Tuning an antibody against a DUF2969 domain-containing protein

The target is a DUF2969 domain-containing protein from Lacticaseibacillus, or one domain of it: MSKEQKVKLTMADEQRGGQTVSVLNMGRQELGYIRTDGDRFVAVVSGSEETDRFKTEDDAVSFLIATFHLHQH

The starting binder is an antibody Fv, with a heavy chain (HC) and a light chain (LC): VH: EVKLVESGGGLVKPGGSLKLSCAASGFLFEFYLLSWIRQTPEKRLEWVATIFLPVDDTYYPDSVKGRFTISKDNARNTLYLQMSSLRSGDTALYYCTRRHFSRSEFNVWGQGTTVTVSS VL: DVLMTQTPLSLPVSLGDQASISCRSSQSLRRPLSKNRLEWYLQKPGQSPKLLIYKATERASGVPDRFSGSGSGTDFTLKISRVEAEDLGVYYCFQRDLFYYTFGSGTKLEIK

Predicted starting complex, target first:
């Protein structure tokens, strides 16, 4: 049975480079993390230099999930 | 106009199965979170399923996991809830509802469809 | 699994009274990077639930200022400063942990 079939989407705060970030996981697989930049949320895709900026945390979460699926091949 | 219309409710015996439908109109089906939320006779609200439409990821509480399956049909612009192994505790008015990505609020609700699980 | 404990379950009032409804979560809803992920809904008889408060304290569009939300972390309160007949119904607190949702058991606001 694949780990993906049992996975839960979670988000937890961690310290990275002296900054608190929110790390989004699908089970054990990190999708990426979210940091703040002023009043914006910066989504950072795991295993990539890909980033994008959003007005809301929810949009940043949605970006990380969608980008993970695009990279699934 | 954004609309959600549920159907497929009815009377079913314990252990039975039922498939609910939610016909959507007035929005692009692929860009939202859609959920089934039920209201028990005691007026409790209980979340039972969500689909993240951009990629069809699905999410369930433990109480229905393995018994309920949320799905969609883009061609028919319709959301489904396949229910199996039904119990008396599943008796409820089942709402289909939508959340915006940016506000994360349930901003469109259907009228609901009633499921009664009784012997 | 986040549990939401809502008190009281029934709140009889006279019109014009102040009303106060409590909601407690089993886990902190406060995140360092964002506001509390707690909402309050009102369901009037024969209607679907409608959003009153989001992010614990923010009134939704069109909600009168007699409604106020307060609290952070695990303890939250909805107050109605002067109850009107249109305020009667069942109030629910609601939390979300990403796409995993929990409602409180509900508080029925009703006439004495």
């Amino acid at each position: 049975m694949s780990k993906e079939q049992k996975v839960k989407l979670t988000m937890a705060d961690e310290q990275r480079g002296g900054q608190t970030v929110s790390v989004l996981n699908m089970g054990r697989q990190e999708l990426g993390y979210i940091r703040t930049d002023g009043d914006r949320f910066v989504a950072v895709v795991s295993g990539s230099e890909e980033t994008d900026r959003f007005k809301t945390e929810d949009d940043a979460v949605s970006f990380l999930i969608a980008t993970f699926h695009l990279h699934q091949h | 106009e954004v609309k959600l219309v549920e159907s497929g409710g009815g009377l079913v015996k314990p252990g039975g199965s039922l498939k609910l439908s939610c016909a959507a109109s007035g929005f692009l089906f692929e860009f939202y979170l859609l959920s089934w939320i039920r209201q028990t006779p005691e007026k409790r609200l209980e979340w039972v399923a969500t689909i993240f439409l951009p990629v069809d990821d699905t999410y369930y509480p433990d109480s229905v996991k393995g018994r309920f399956t949320i799905s969609k049909d883009n061609a028919r612009n319709t959301l489904y809830l396949q229910m199996s192994s039904l119990r008396s505790g599943d008796t409820a008015l089942y709402y289909c509802t939508r959340r915006h990505f940016s506000r994360s609020e349930f901003n469109v609700w259907g009228q609901g469809t009633t499921v009664t699980v009784s012997s | 699994d986040v549990l939401m404990t809502q008190t009281p379950l029934s709140l009889p009032v006279s019109l014009g009274d102040q009303a106060s409804i409590s909601c407690r979560s089993s886990q902190s809803l406060r995140r360092p990077l964002s506001k509390n992920r707690l909402e309050w809904y009102l369901q009037k008889p024969g209607q679907s639930p409608k959003l009153l408060i989001y992010k614990a304290t923010e009134r939704a569009s069109g909600v009168p200022d007699r409604f106020s939300g307060s609290g952070s972390g695990t303890d939250f309160t909805l107050k109605i400063s002067r109850v009107e007949a249109e305020d009667l119904g069942v109030y629910y607190c609601f939390q979300r942990d990403l796409f995993y949702y929990t409602f409180g058991s509900g508080t029925k606001l009703e006439i004495k």

The site spans strands and a helix. It offers a hydrophobic patch around L9, M11, L24, V61 and I65, with the acidic D13, E57 and D58 nearby. Binder residues carry HC or LC, and unprefixed residues belong to the target. Numbering runs sequentially along each chain. All structures and binding effects here are inferred by computation, and none has been measured.

1. What happens with R to Y at LC position 31? The arginine, in the first LC loop, forms salt bridges with D13 and E57, hydrogen-bonds to S22 and rests against M11. Predicted affinity is lower, so the start remains the working design. Tyrosine lies against M11 and E57 but makes none of those polar links, which probably accounts for the loss.

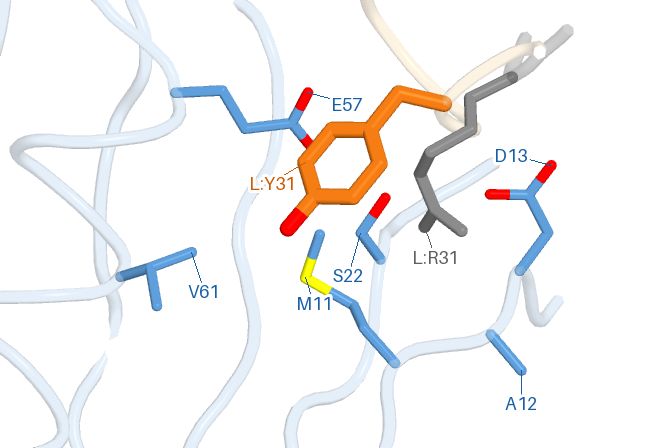
R to Y at LC position 31 near M11, D13, S22 and E57, with the old side chain gray, the new one orange and target residues blue. Throughout, dashed lines are the polar contacts of just the one model drawn; some don't hold up in repeat predictions, and the text doesn't count them.

2. LC S34, in the same loop, hydrogen-bonds to E57, so what does S to G at position 34 do? The modelled interaction gets stronger, and the swap enters the working design. Glycine has no lasting contact, but its neighbours rearrange: LC P32 moves from D13 to F41, and LC L33 leaves T20 and V21 for D39 and F41. A more flexible backbone may let the loop settle against that aromatic ring.

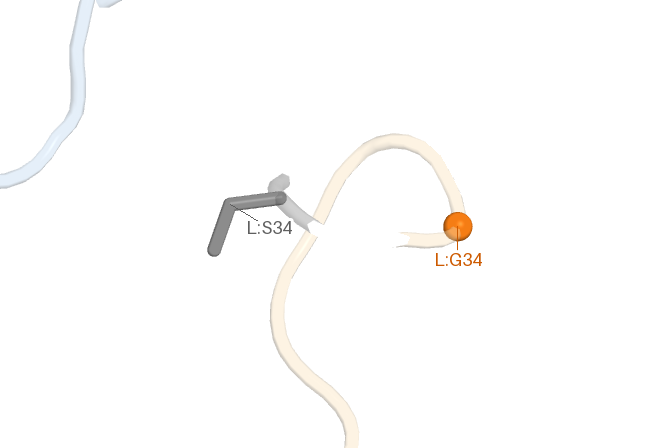
S to G at LC position 34, with the old binder laid onto the new pose.

3. What if L to G at LC position 33 comes with Y to I at LC position 100? The leucine touches T36, D39 and F41, while the tyrosine, in the third LC loop, lies along K8 and L9 and hydrogen-bonds to the L9 backbone. Predicted affinity is far lower, and both swaps are dropped. No reliable pose emerges, so the contacts cannot show which matters more.

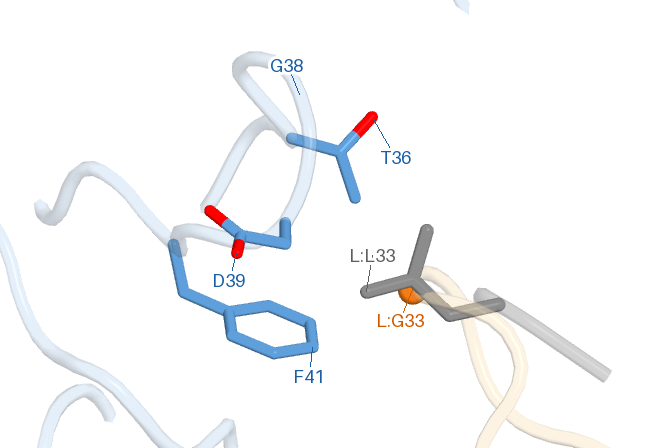
L to G at LC position 33, with T36, G38, D39 and F41.

4. How does the design respond to F to S at HC position 52 plus R to G at LC position 37? The phenylalanine, in the second HC loop, presses on S62 and I65 of the helix; the arginine has no stable contact at this stage. The modelled interaction weakens, and neither swap stays. Neither new residue holds a contact, and HC D57 stops leaning on H69. Losing the ring's cover over I65 is a plausible cause, though the step does not isolate it.

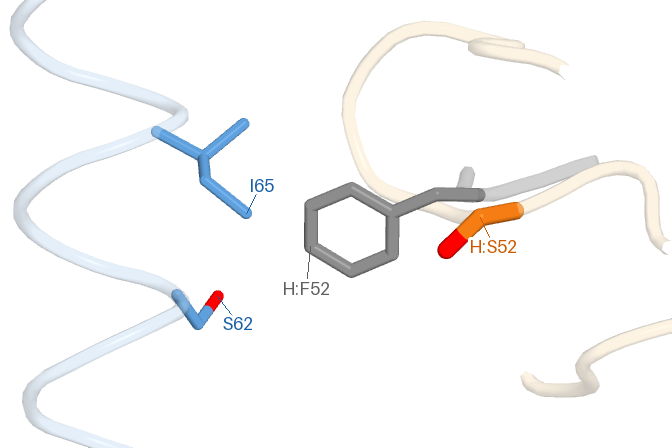
F to S at HC position 52, with S62 and I65.

5. What comes of R to K at LC position 31, where arginine currently bonds to S22 and pairs with E57? The modelled interaction gets much weaker, so arginine stays. Lysine keeps the E57 salt bridge but misses S22. Charge alone seems insufficient, and arginine's broad, flat tip may matter for reaching several partners. The contacts do not explain why lysine fares worse than tyrosine did.

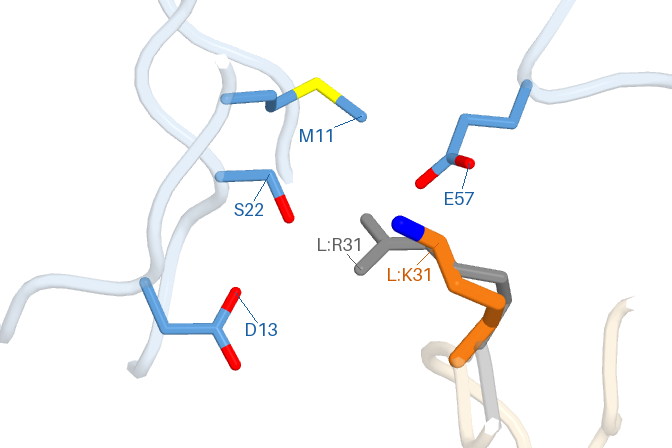
R to K at LC position 31, with M11, D13, S22 and E57.

6. Suppose F to S at HC position 52 is paired with Y to E at HC position 59: what follows? The first ring touches S62 and I65, the second L9. Predicted affinity falls sharply, and the pair is discarded. Serine makes no firm contact, glutamate forms a salt bridge with K6, and LC Y100 loses its hold on L9. The new charge pair apparently cannot repay the lost hydrophobic contacts and backbone bond.

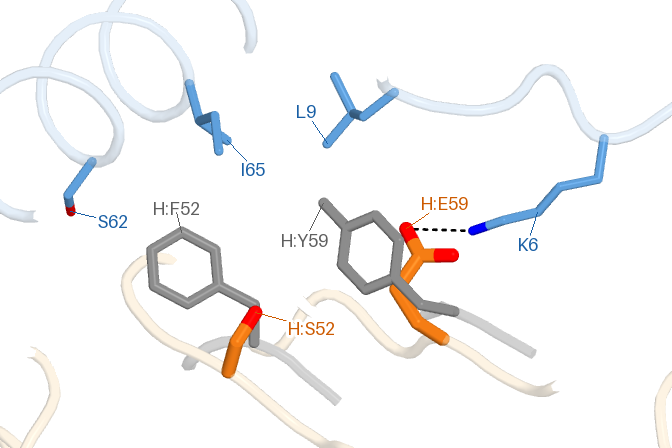
Y to E at HC position 59 and F to S at HC position 52, with K6, L9, S62 and I65.

7. What about S to T at HC position 102 with Y to N at LC position 100? The serine, in the third HC loop, only grazes T56, D58 and D59, while the tyrosine holds K8 and L9. Predicted affinity is much lower, leaving the working design unchanged. Threonine meets D59 and LC R31 leans onto E57, but asparagine has no steady partner. Losing the tyrosine's grip on the strand is the likelier cause.

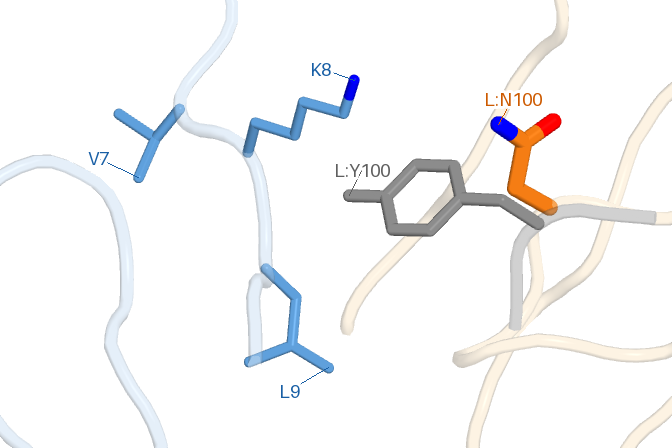
Y to N at LC position 100, with V7, K8 and L9.

8. LC L98 nestles among L9, T10, M11, L24 and V61, so how does L to F at position 98 fare? The modelled interaction is far weaker, and leucine is retained. There is no trustworthy pose to inspect. Both side chains are hydrophobic, which suggests a problem of shape: the larger, rigid ring may not fit where leucine does.

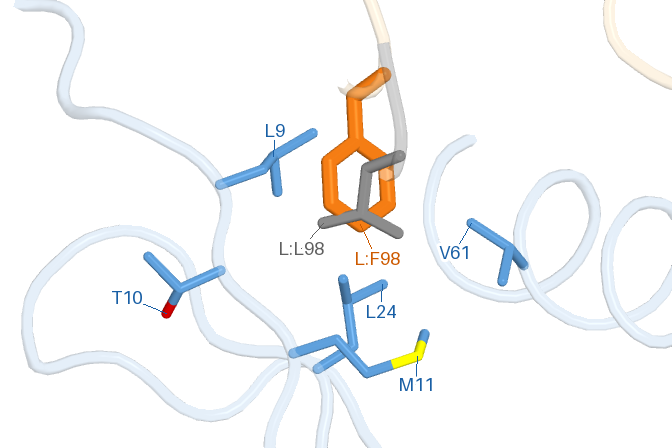
L to F at LC position 98, with L9, T10, M11, L24 and V61.

9. What results from F to L at HC position 101 and R to G at HC position 103? The phenylalanine touches S62, and the arginine has no regular partner. Predicted affinity is higher, and both swaps join the working design. Leucine only brushes D58, D59 and S62, and glycine skims D58, while HC K65 in the framework gains a hydrogen bond to the Q5 backbone. Less bulk in the loop may let the antibody seat better, but neither swap can be credited alone.

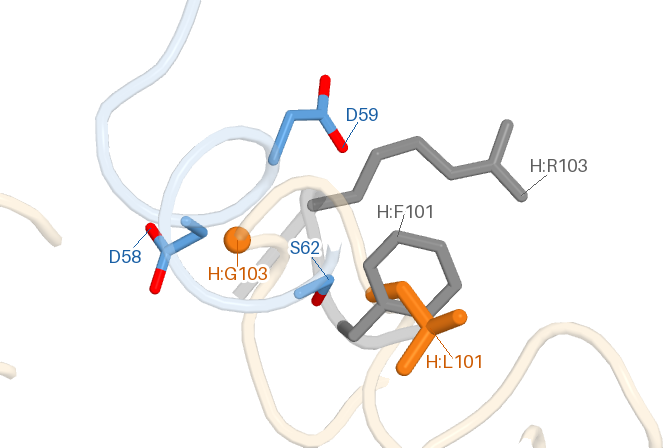
F to L at HC position 101 and R to G at HC position 103, with D58, D59 and S62.

10. Where do P to I at LC position 32 and D to N at LC position 97 lead? The proline sits against F41; the aspartate has no consistent target contact. The modelled interaction gets weaker, and the pair is set aside. Isoleucine touches T20 and T36 instead, and asparagine remains unengaged. LC L33 loses D39, and HC K65 loses Q5. Proline may help shape its loop against F41, although the second swap could also contribute.

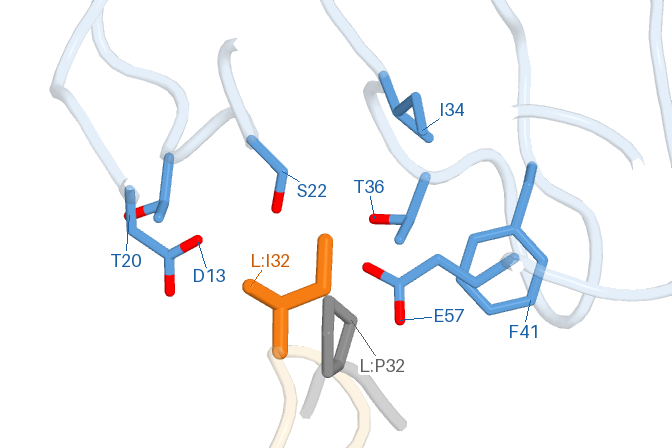
P to I at LC position 32, with target residues including T20, T36 and F41.

11. What does R to D at LC position 31 bring, given that arginine now engages D13, S22 and E57? Predicted affinity drops steeply, and the swap is rejected. Aspartate puts a negative charge near E57, probably replacing attraction with repulsion. Elsewhere, HC D57 gains a salt bridge with K6, and HC K65 lets go of Q5.

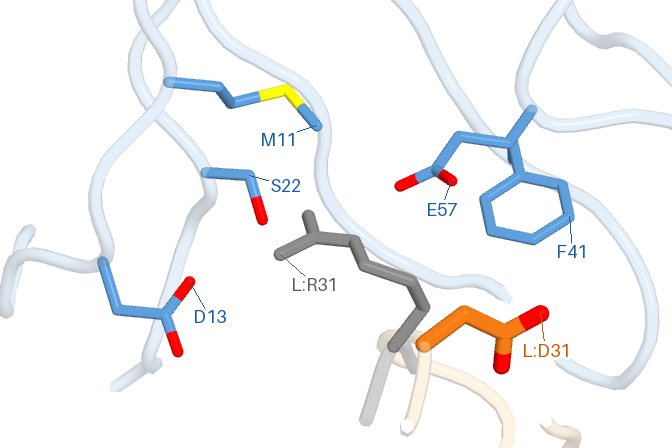
R to D at LC position 31, with target residues including D13, S22 and E57.

12. How do S to R at HC position 102 and L to G at LC position 98 play out? The serine now hydrogen-bonds to D59 and, through its backbone, to T56, while the leucine occupies the patch around M11 and V61. The modelled interaction becomes much weaker, and neither is kept. No dependable pose is found. Glycine may leave the patch empty, arginine may crowd the helix, or both.

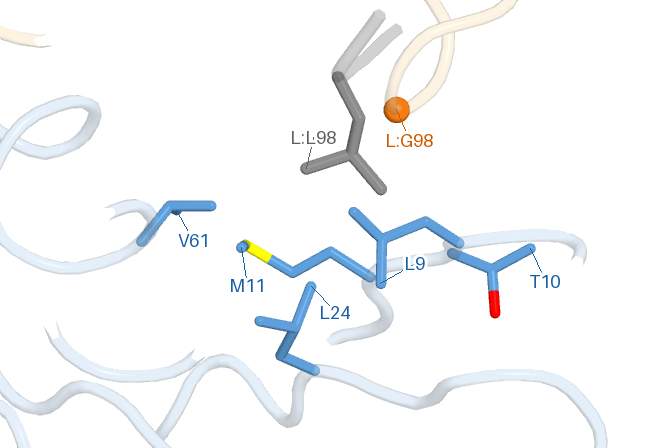
L to G at LC position 98, with L9, T10, M11, L24 and V61.

13. What if two neighbours trade places, with R to P at LC position 31 and P to R at LC position 32? The arginine links to D13, S22 and E57, and the proline touches F41. Predicted affinity is lower, so the original order stands. LC P31 finds no partner, but LC R32 takes over D13 and S22 and touches T20. This partial recovery may soften the loss, though it does not replace the E57 bridge. The bond from HC K65 to Q5 and the contact of LC L33 with D39 also go.

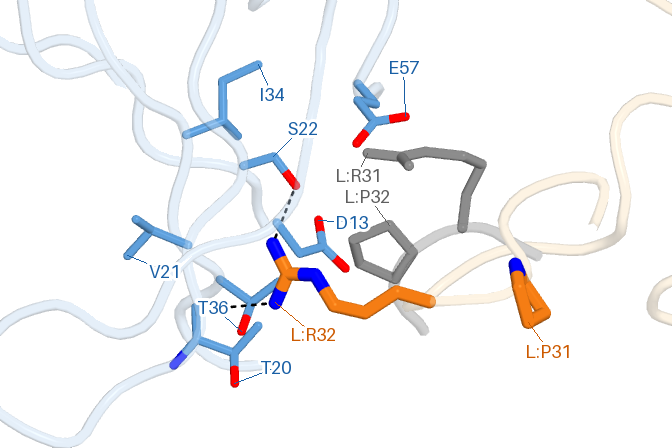
P to R at LC position 32 and R to P at LC position 31, with target residues including D13, T20, S22 and E57.

14. What is the effect of V to I at HC position 55 with Y to I at LC position 100? The valine touches A66 and H69, and the tyrosine holds K8 and L9. A weaker modelled interaction results, and the working design stays put. The pose shifts: HC I55 moves to L9, and LC I100 has no lasting contact. HC F52 trades S62 for L9, HC F31 reaches A66, HC Y59 reaches K8, and HC D57 loses H69. The new contacts seem to compensate only in part.

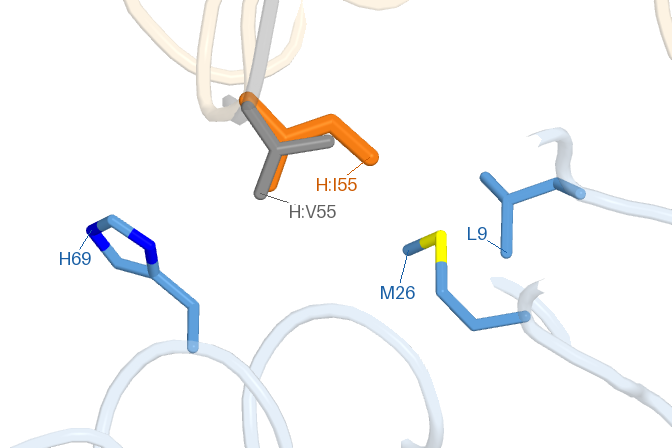
V to I at HC position 55, with L9, M26 and H69 and the old binder laid onto the new pose.

15. HC D56, in the second HC loop, has no stable target contact, so what does D to E at position 56 do? Predicted affinity is about the same, and the swap is not adopted. Glutamate keeps the charge and is equally unengaged. HC K65 loses Q5 here too, suggesting that this contact contributes little.

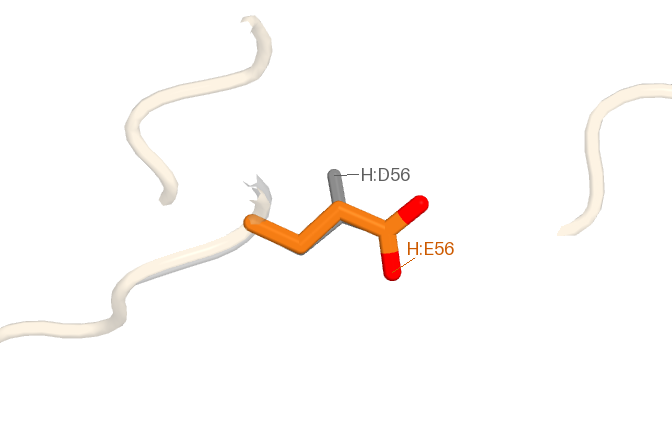
D to E at HC position 56.

16. What follows from V to P at HC position 55 and Y to F at LC position 100? The valine rests on A66 and H69; the tyrosine lies on K8 and L9 and bonds to the L9 backbone. The modelled interaction gets far weaker, and both swaps are left out. Proline retains only H69 and phenylalanine only K8, while HC Y59 loses L9 and HC K65 loses Q5. The missing hydroxyl may loosen the hold on the strand, but proline could also distort its own loop.

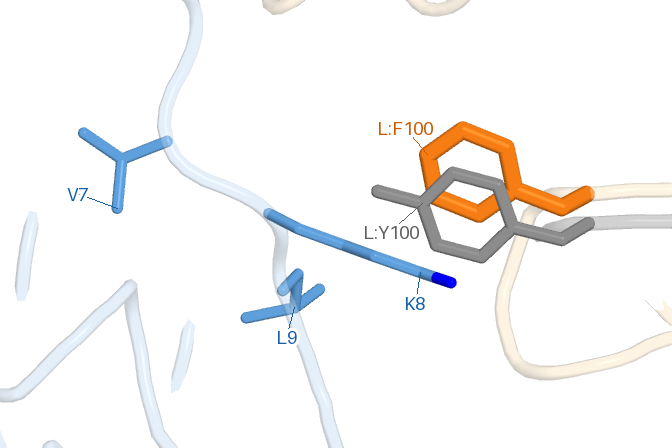
Y to F at LC position 100, with V7, K8 and L9.

The best design overall comes from step 9 and carries S to G at LC position 34, F to L at HC position 101 and R to G at HC position 103. Its predicted affinity is higher than the start's, and its interface is modelled with moderate confidence.

Its sequence is: VH: EVKLVESGGGLVKPGGSLKLSCAASGFLFEFYLLSWIRQTPEKRLEWVATIFLPVDDTYYPDSVKGRFTISKDNARNTLYLQMSSLRSGDTALYYCTRRHLSGSEFNVWGQGTTVTVSS VL: DVLMTQTPLSLPVSLGDQASISCRSSQSLRRPLGKNRLEWYLQKPGQSPKLLIYKATERASGVPDRFSGSGSGTDFTLKISRVEAEDLGVYYCFQRDLFYYTFGSGTKLEIK

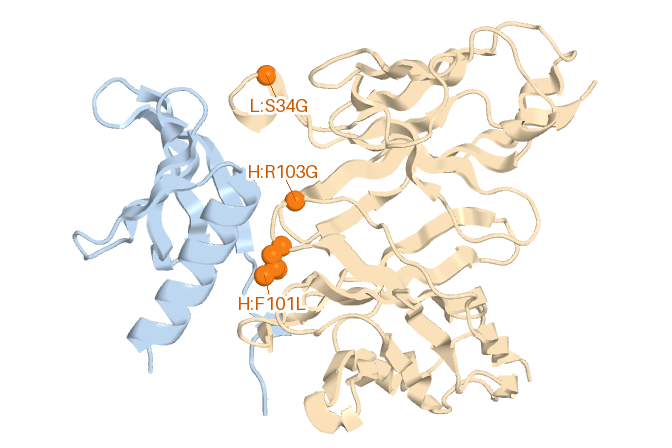
The final complex, with the target pale blue, the binder pale orange and side chains that differ from the start as orange spheres.

Against this target, the predictions most clearly favor arginine at LC position 31, spanning D13, S22 and E57, and leucine at LC position 98 in the hydrophobic patch. They disfavor tyrosine, lysine or aspartate at the first and phenylalanine at the second.

On the less certain evidence of paired swaps, they favor LC Y100 bonding to the L9 backbone, HC Y59 against L9, HC F52 and HC V55 along the helix, and LC P32 and LC L33 beside F41. Near the acidic start of the helix, the best model also has a small polar residue, HC S102, at T56 and D59, with LC R37 and LC R96 pairing with D58.

Around these anchors, the predictions favor smaller residues: glycine at LC position 34, and leucine with glycine at HC positions 101 and 103. They argue against stripping the aromatic contacts, and against assuming that a chemically similar side chain can stand in for an anchor.